Engineer: The target is a bacterial Tail Collar domain protein: MSSDPYIGEIQLFAFDYPPKGWKQCRGQLISIIDNQALYALLGNRYGGNGNTNFALPNLEGAEPLPQMKYYIAVTGIFPPTN

The starting antibody Fv, numbered sequentially along each chain, is: VH: QVQLQESGPGLVKPSETLSLTCTVSGGSIIGPNYLLGWIRQPPGKGLEWIGSILRGTLYIYNPSLKSRVTISVDTSKNQFSLKMNSMTAADTAVYYCARRDDYDDELEFLRHLFSFEYWGQGTLVTVSS VL: QSALTQPPSVSGAPGQRVAISCTGSSANVRLGFIVHWYQQLPRTAPKLLIYGNSNRASGVPDRFSGSQSGTSASLVITGLQPEDEADYFCQSIQNNSLVQVFGTGTKVTVL

Predicted structure:
Amino acid sequence: MSSDPYIGEIQLFAFDYPPKGWKQCRGQLISIIDNQALYALLGNRYGGNGNTNFALPNLEGAEPLPQMKYYIAVTGIFPPTN
Amino acid sequence: QVQLQESGPGLVKPSETLSLTCTVSGGSIIGPNYLLGWIRQPPGKGLEWIGSILRGTLYIYNPSLKSRVTISVDTSKNQFSLKMNSMTAADTAVYYCARRDDYDDELEFLRHLFSFEYWGQGTLVTVSS
Amino acid sequence: QSALTQPPSVSGAPGQRVAISCTGSSANVRLGFIVHWYQQLPRTAPKLLIYGNSNRASGVPDRFSGSQSGTSASLVITGLQPEDEADYFCQSIQNNSLVQVFGTGTKVTVL
């Protein structure tokens, strides 16, 4: 991977710690002010109060193997529109 | 047709606070994907973005102005406002409010991300003693 | 004030092609992934011309086109007409902070 990820890209990784710039998809609430780019793309699609926080997707238990985890990129470049 | 109109004082004394209101007609500012913004233009000069509100919840400000600017929304009056403290002669400018429609389609939303489709006529604010 | 760099002016005769560039001005002010263009006729508010790099806003003639390549964006006017005499501004979004930056502006003169 020679370039930054797309913001909001979801990857399955074979390890149980988030790489820099990624968060595990656990349905957790995260702050809008600290995650402005991701919020611009997702809004409250996966939940949250729509005021100070929003939720990430919850993909816990959807992994093919128990050691693997899904992560979402919270930093990176905006996805292309063409 | 969506229309925007700025209202407020045309003359402000140095060190005082500017307060401007933008009234939107012909379209709602309530929705998950709307964009509202304030932009200014000193006479004979270029455009300077002041701040924006995306989705009614994400407030983003020009870093050089952030310490003295507040943007707010009054959805019951279909209005949004700009408050700018500690005005100086350098703040003399035409002030515009601007808006983008509430796009539900994700591709169109991203293509229009932070674009300003509708602009008010602008209001000249002069800072003079 | 941070701004994207545009040429101060360009000119052309009616029917000719003019191009306006928009580039980053420093390591901290870069051209973002999405660029919008505005036309400002004398003594009027800006008008959205091109959005999302290359999409014409409603009512904008085909002679206006936009493109973005890496660190530079371009607005091209073909078949230049007298009513195209105006100021043109690019706008881009700073990726990490969503800070919005306008270009320095370009005056198009029709000779």

Analyst: All structures and binding effects here are predictions, not experimental findings.

Engineer: What does heavy R55M + heavy Y59W + light N95D do?

Analyst: Heavy R55 hydrogen-bonds to the backbone of target Y39, A40 and L41 and rests against Y39 and G43. Heavy Y59 grazes target Q36, and light N95 grazes target I77 and F78. The mutant comes out behind in the prediction, with no reliable pose. Methionine cannot donate arginine's hydrogen bonds, a plausible cause, though the other substitutions may contribute.

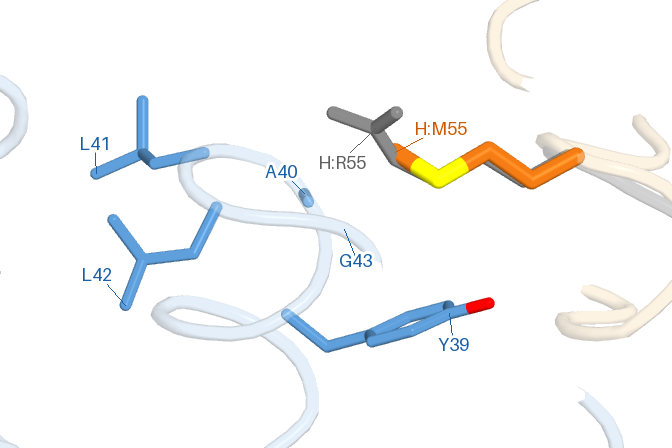
Heavy R55M beside target Y39 through G43, with the old side chain gray, the new one orange and target residues blue. Here and below, any dashes link polar atoms that lie close in one sampled model; the discussion ignores those that don't recur across predictions.

Engineer: And heavy R55N alone?

Analyst: Replacing just that backbone-binding arginine is predicted to diminish binding. The pose is uncertain, but asparagine, although polar, is probably too short to reach the same carbonyls.

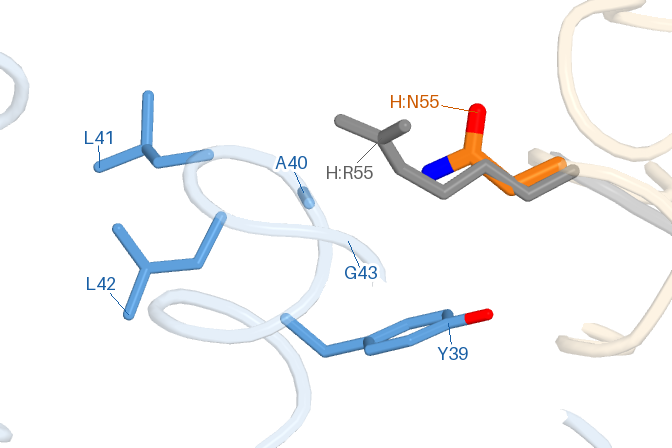
Heavy R55N beside target Y39 through G43.

Engineer: What about heavy R55F + heavy L110M + light N95Y?

Analyst: Besides the arginine, this replaces heavy L110, which brushes target L41, P79 and T81, and light N95, near target I77 and F78. It scores below the starting design, which remains the template. No dependable pose emerges; phenylalanine's inability to donate hydrogen bonds may be partly responsible.

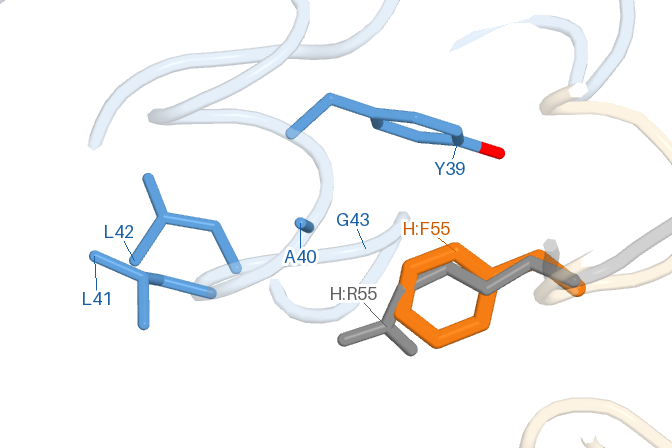
Heavy R55F beside target Y39 through G43.

Engineer: How does heavy T57V fare?

Analyst: Heavy T57, in CDR-H2, hydrogen-bonds to target Y39. The mutant scores about level, so the template stays. Valine lies against Y39, perhaps making up for the lost bond with nonpolar contact, while heavy L107 loses touch with target T81.

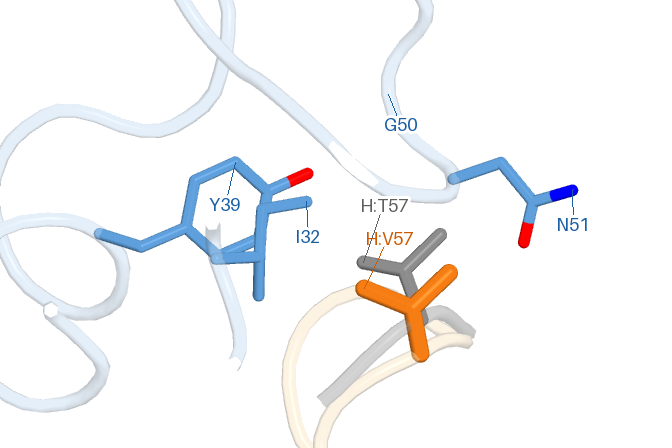
Heavy T57V with target I32, Y39, G50 and N51.

Engineer: And heavy L107R?

Analyst: That CDR-H3 leucine rests on target T81. Predicted binding is essentially unchanged, and leucine stays. Arginine only skims T81, suggesting this contact contributes little.

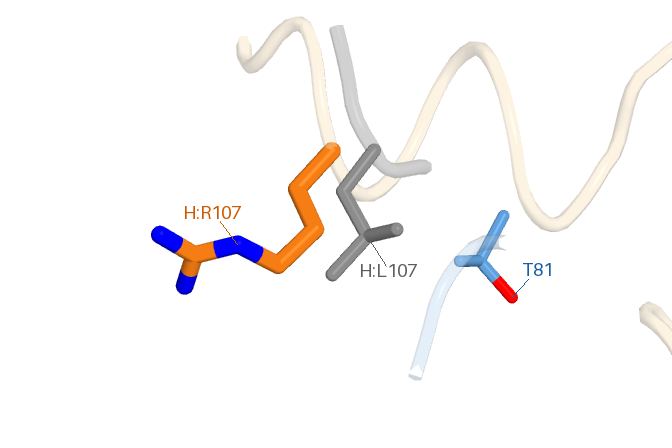
Heavy L107R with target T81.

Engineer: What happens with heavy R55K + heavy T57S + light L98Y?

Analyst: Both heavy residues hydrogen-bond around target Y39, while light L98 sits against target Q36, A37 and F78. The combination is expected to hurt and has no trustworthy pose. Lysine keeps the charge but lacks arginine's flat array of hydrogen-bond donors. That may matter, as may the bulkier tyrosine.

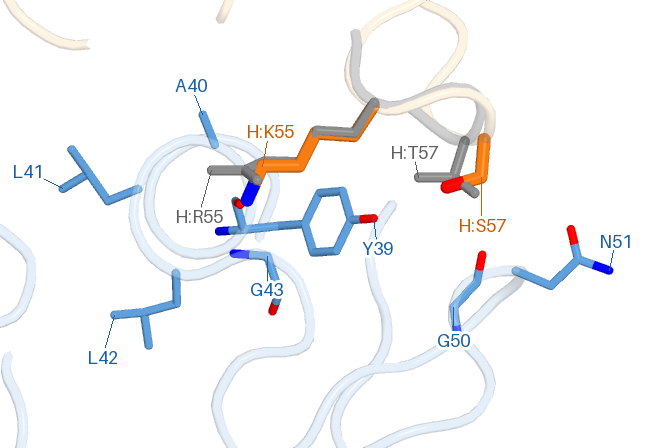
Heavy R55K + heavy T57S, overlaid on the template's pose, with target Y39 through G43, G50 and N51.

Engineer: What about heavy E106D?

Analyst: Heavy E106, in CDR-H3, leans on target R45 and forms a salt bridge with it. The mutant is predicted to bind better and becomes the template. Aspartate keeps the bridge without the packing. Its shorter side chain may sacrifice less freedom of movement when the charges pair.

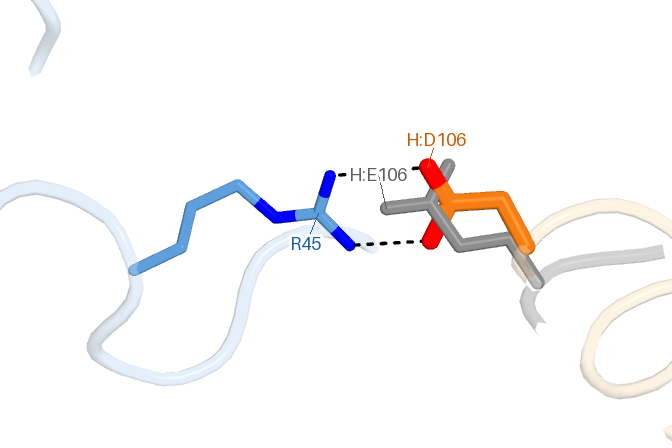
Heavy E106D with target R45.

Engineer: And heavy L110F + light F33Y?

Analyst: Heavy L110 now lies against target P79 and T81, and light F33 against target F78. The prediction is roughly a tie, so neither substitution is kept. Heavy F110 meets target L41 instead, and light Y33 meets target I77. Heavy F114 also reaches target A40, and light N96 target T75. The gains and losses may cancel.

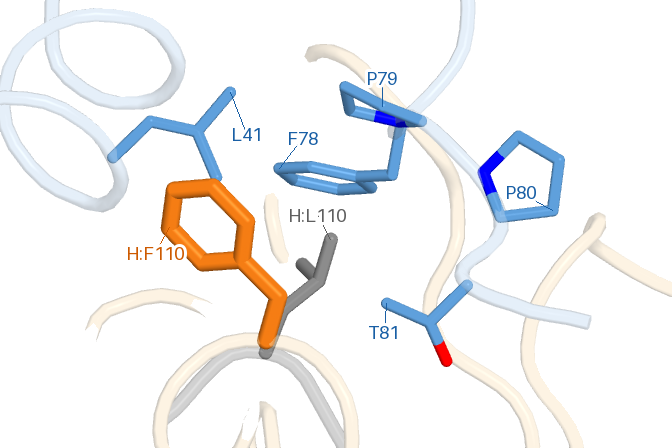
Heavy L110F with target L41 and F78 through T81.

Engineer: What does heavy F109Y do?

Analyst: Heavy F109, in CDR-H3, rests on target A40. The substitution is predicted to boost binding and joins the template. Tyrosine keeps that contact and adds a hydrogen bond to the A40 backbone. The added hydroxyl likely explains the gain, satisfying a polar group beside an already seated ring.

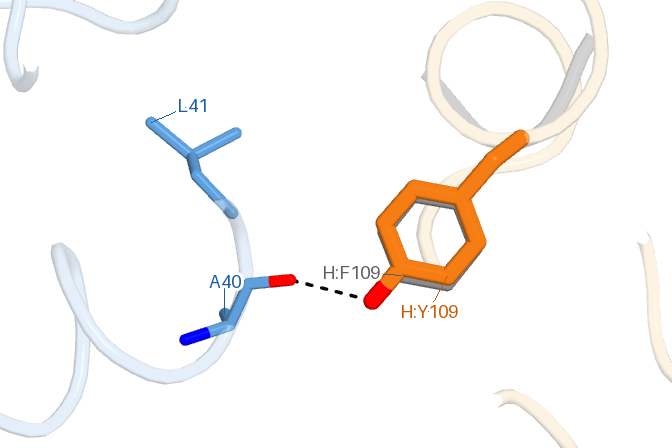
Heavy F109Y with target A40 and L41.

Engineer: How about heavy T57S by itself?

Analyst: Threonine's hydroxyl bonds to target Y39. The mutant scores on a par with the template and is not adopted. Serine keeps that bond and adds one to the target G50 backbone. Heavy R55 regains a bond to the target L41 backbone, absent in the current template, but approaches target R45, so repulsion between positive charges may offset the gains.

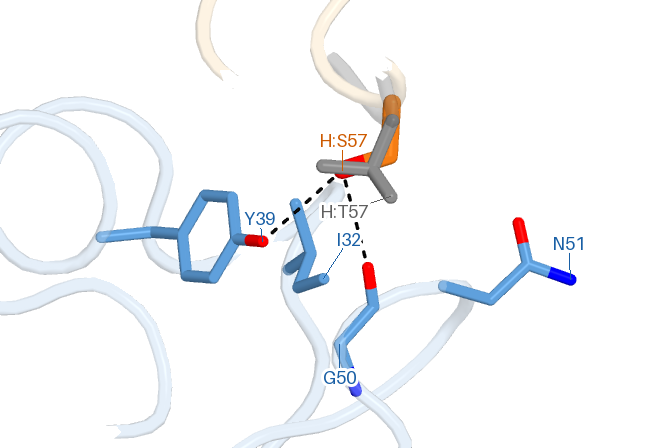
Heavy T57S with target I32, Y39, G50 and N51.

Engineer: And heavy D106G + heavy L107M?

Analyst: Heavy D106 pairs with target R45, and heavy L107 touches target T81. This mutant is predicted to bind worse. Methionine preserves the T81 contact, and light I34 gains one there, but glycine makes no lasting contact. The missing salt bridge is the likeliest cause, though it is not isolated here.

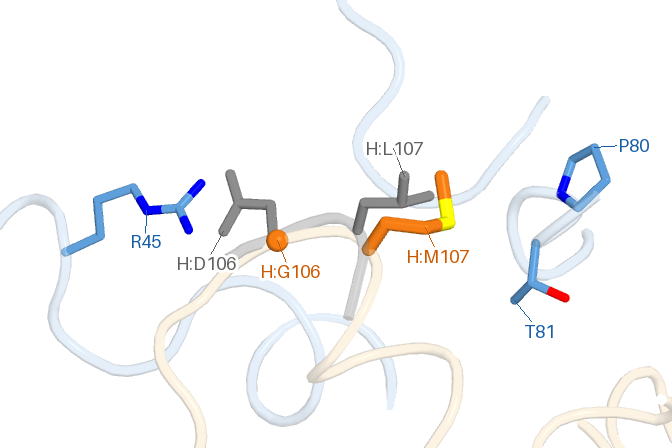
Heavy D106G + heavy L107M with target R45, P80 and T81.

Engineer: What about light V29T + light N96D?

Analyst: Light V29 has no stable target contact, while light N96, in CDR-L3, hydrogen-bonds to the target G76 backbone. The pair comes out ahead in the prediction, and both carry forward. Light T29 remains unengaged, and light D96 gives up the bond, merely brushing target Q36 and A37. Elsewhere, heavy L110 gains contact with target F78, heavy F114 meets target A40, and heavy R111 bonds to the target T81 backbone. The local contacts don't explain the gain; a resettling of CDR-H3 might.

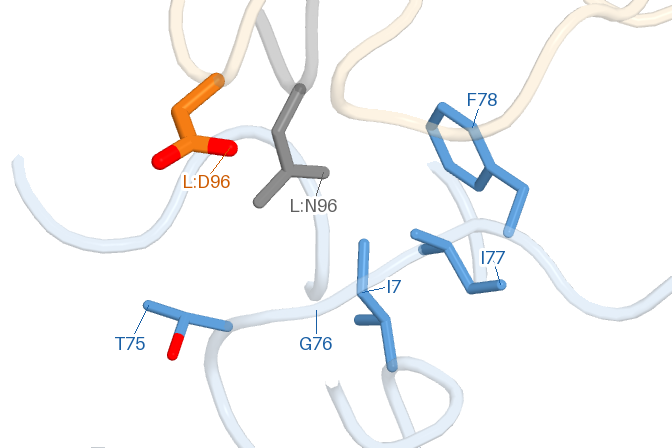
Light N96D with target I7 and T75 through F78.

Engineer: How does heavy R55G + heavy D106L fare?

Analyst: Here heavy R55 bonds to the backbone of target Y39 and A40, and heavy D106 bridges to target R45. The mutant scores far below the template and cannot be placed with confidence. Neither new residue can supply those side-chain interactions, so losing both anchors probably explains the large drop.

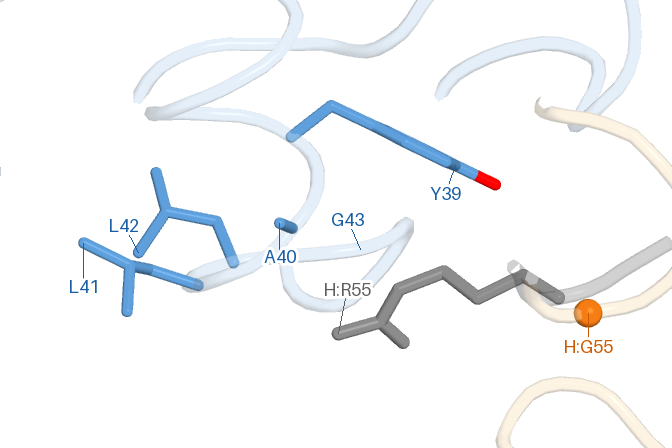
Heavy R55G beside target Y39 through G43.

Engineer: And heavy Y34S + light N55Y + light S97N?

Analyst: Heavy Y34 and light N55 make no persistent contact, and light S97 just grazes target Q36. Together the substitutions are expected to help, and all enter the template. Light Y55, in CDR-L2, hydrogen-bonds to the target T81 backbone, and light N97 to target Q36, while heavy S34 stays unengaged. Target F78 gains contact with light I93 and loses it with heavy L110. The longer polar side chains plausibly span gaps their predecessors could not, but no single substitution can take the credit.

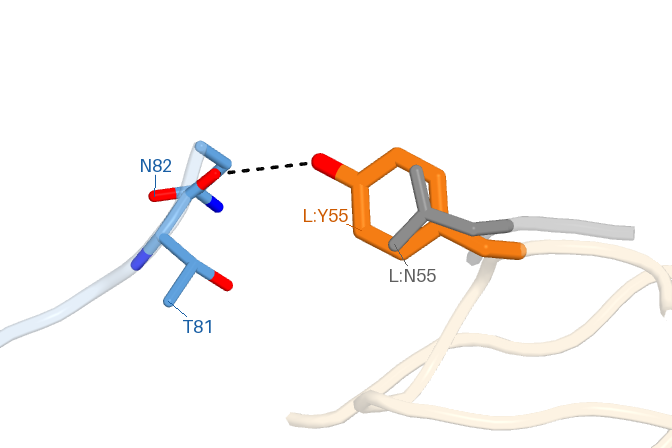
Light N55Y with target T81 and N82.

Engineer: What does heavy L58I + light D96E + light N97I do?

Analyst: Heavy L58 nestles against target I32, Q36 and Y39, light D96 skims target Q36 and A37, and light N97 bonds to target Q36. The mutant comes out far behind in the prediction. Heavy I58 keeps the same partners, but neither new light residue holds a contact, and heavy F114 loses target A40. Losing the Q36 hydrogen bond may contribute, though isoleucine's different branching at heavy 58 could also matter.

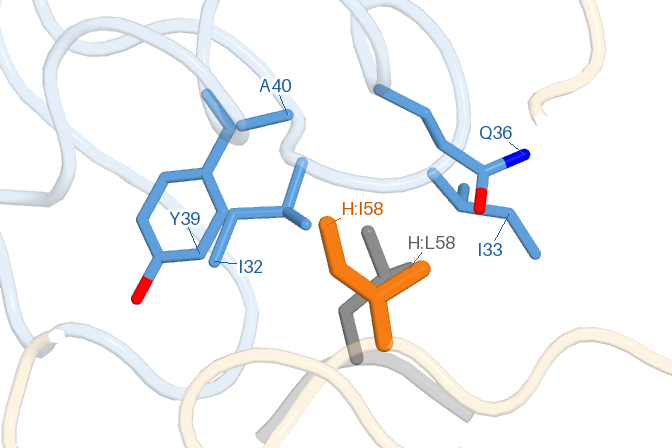
Heavy L58I with target I32, I33, Q36, Y39 and A40.

Engineer: What about heavy Y59F?

Analyst: Heavy Y59 has no lasting target contact in this template. Predicted binding hardly moves, and tyrosine stays. Phenylalanine makes no stable contact either, so the hydroxyl appears dispensable.

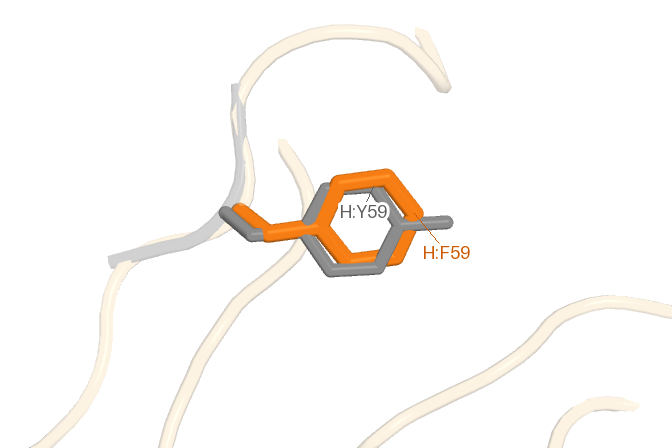
Heavy Y59F, with no target residue close enough to draw.

Engineer: Which design is best overall?

Analyst: The one carrying heavy Y34S + heavy E106D + heavy F109Y + light V29T + light N55Y + light N96D + light S97N. It is predicted to bind far better than the start, with a confidently modelled interface.

Its sequence is: VH: QVQLQESGPGLVKPSETLSLTCTVSGGSIIGPNSLLGWIRQPPGKGLEWIGSILRGTLYIYNPSLKSRVTISVDTSKNQFSLKMNSMTAADTAVYYCARRDDYDDDLEYLRHLFSFEYWGQGTLVTVSS VL: QSALTQPPSVSGAPGQRVAISCTGSSANTRLGFIVHWYQQLPRTAPKLLIYGNSYRASGVPDRFSGSQSGTSASLVITGLQPEDEADYFCQSIQNDNLVQVFGTGTKVTVL

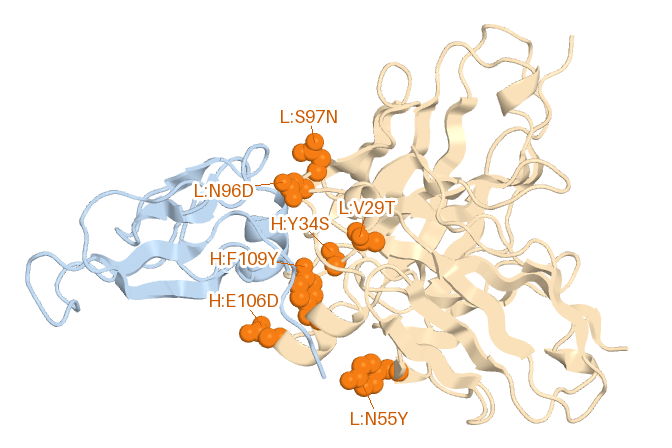
The final complex, with the target pale blue, the binder pale orange and side chains that differ from the start as orange spheres.

Engineer: What does this target want from a binder?

Analyst: The predictions favor hydrogen bonds to exposed backbone, surrounded by nonpolar contact. Along the target's helical stretch from Q36 to L41, that means arginine at heavy 55 and tyrosine at heavy 109, supported by hydrophobic heavy L54, L58 and F114 and light L98. Target R45 suits an acid at heavy 106, preferably aspartate.

In the target's F78 to T81 loop, F78 is met by aliphatic heavy L113 and light L31, I34 and I93, while heavy R111 and light Y55 bond to the T81 backbone. Light Y55, like the light N97 amide facing target Q36, is favored only as part of a combination.

Heavy 57, 59 and 107 tolerate the single substitutions tried. The predictions argue against replacing heavy R55 and, less directly, against removing the acid at heavy 106 or making light 97 nonpolar.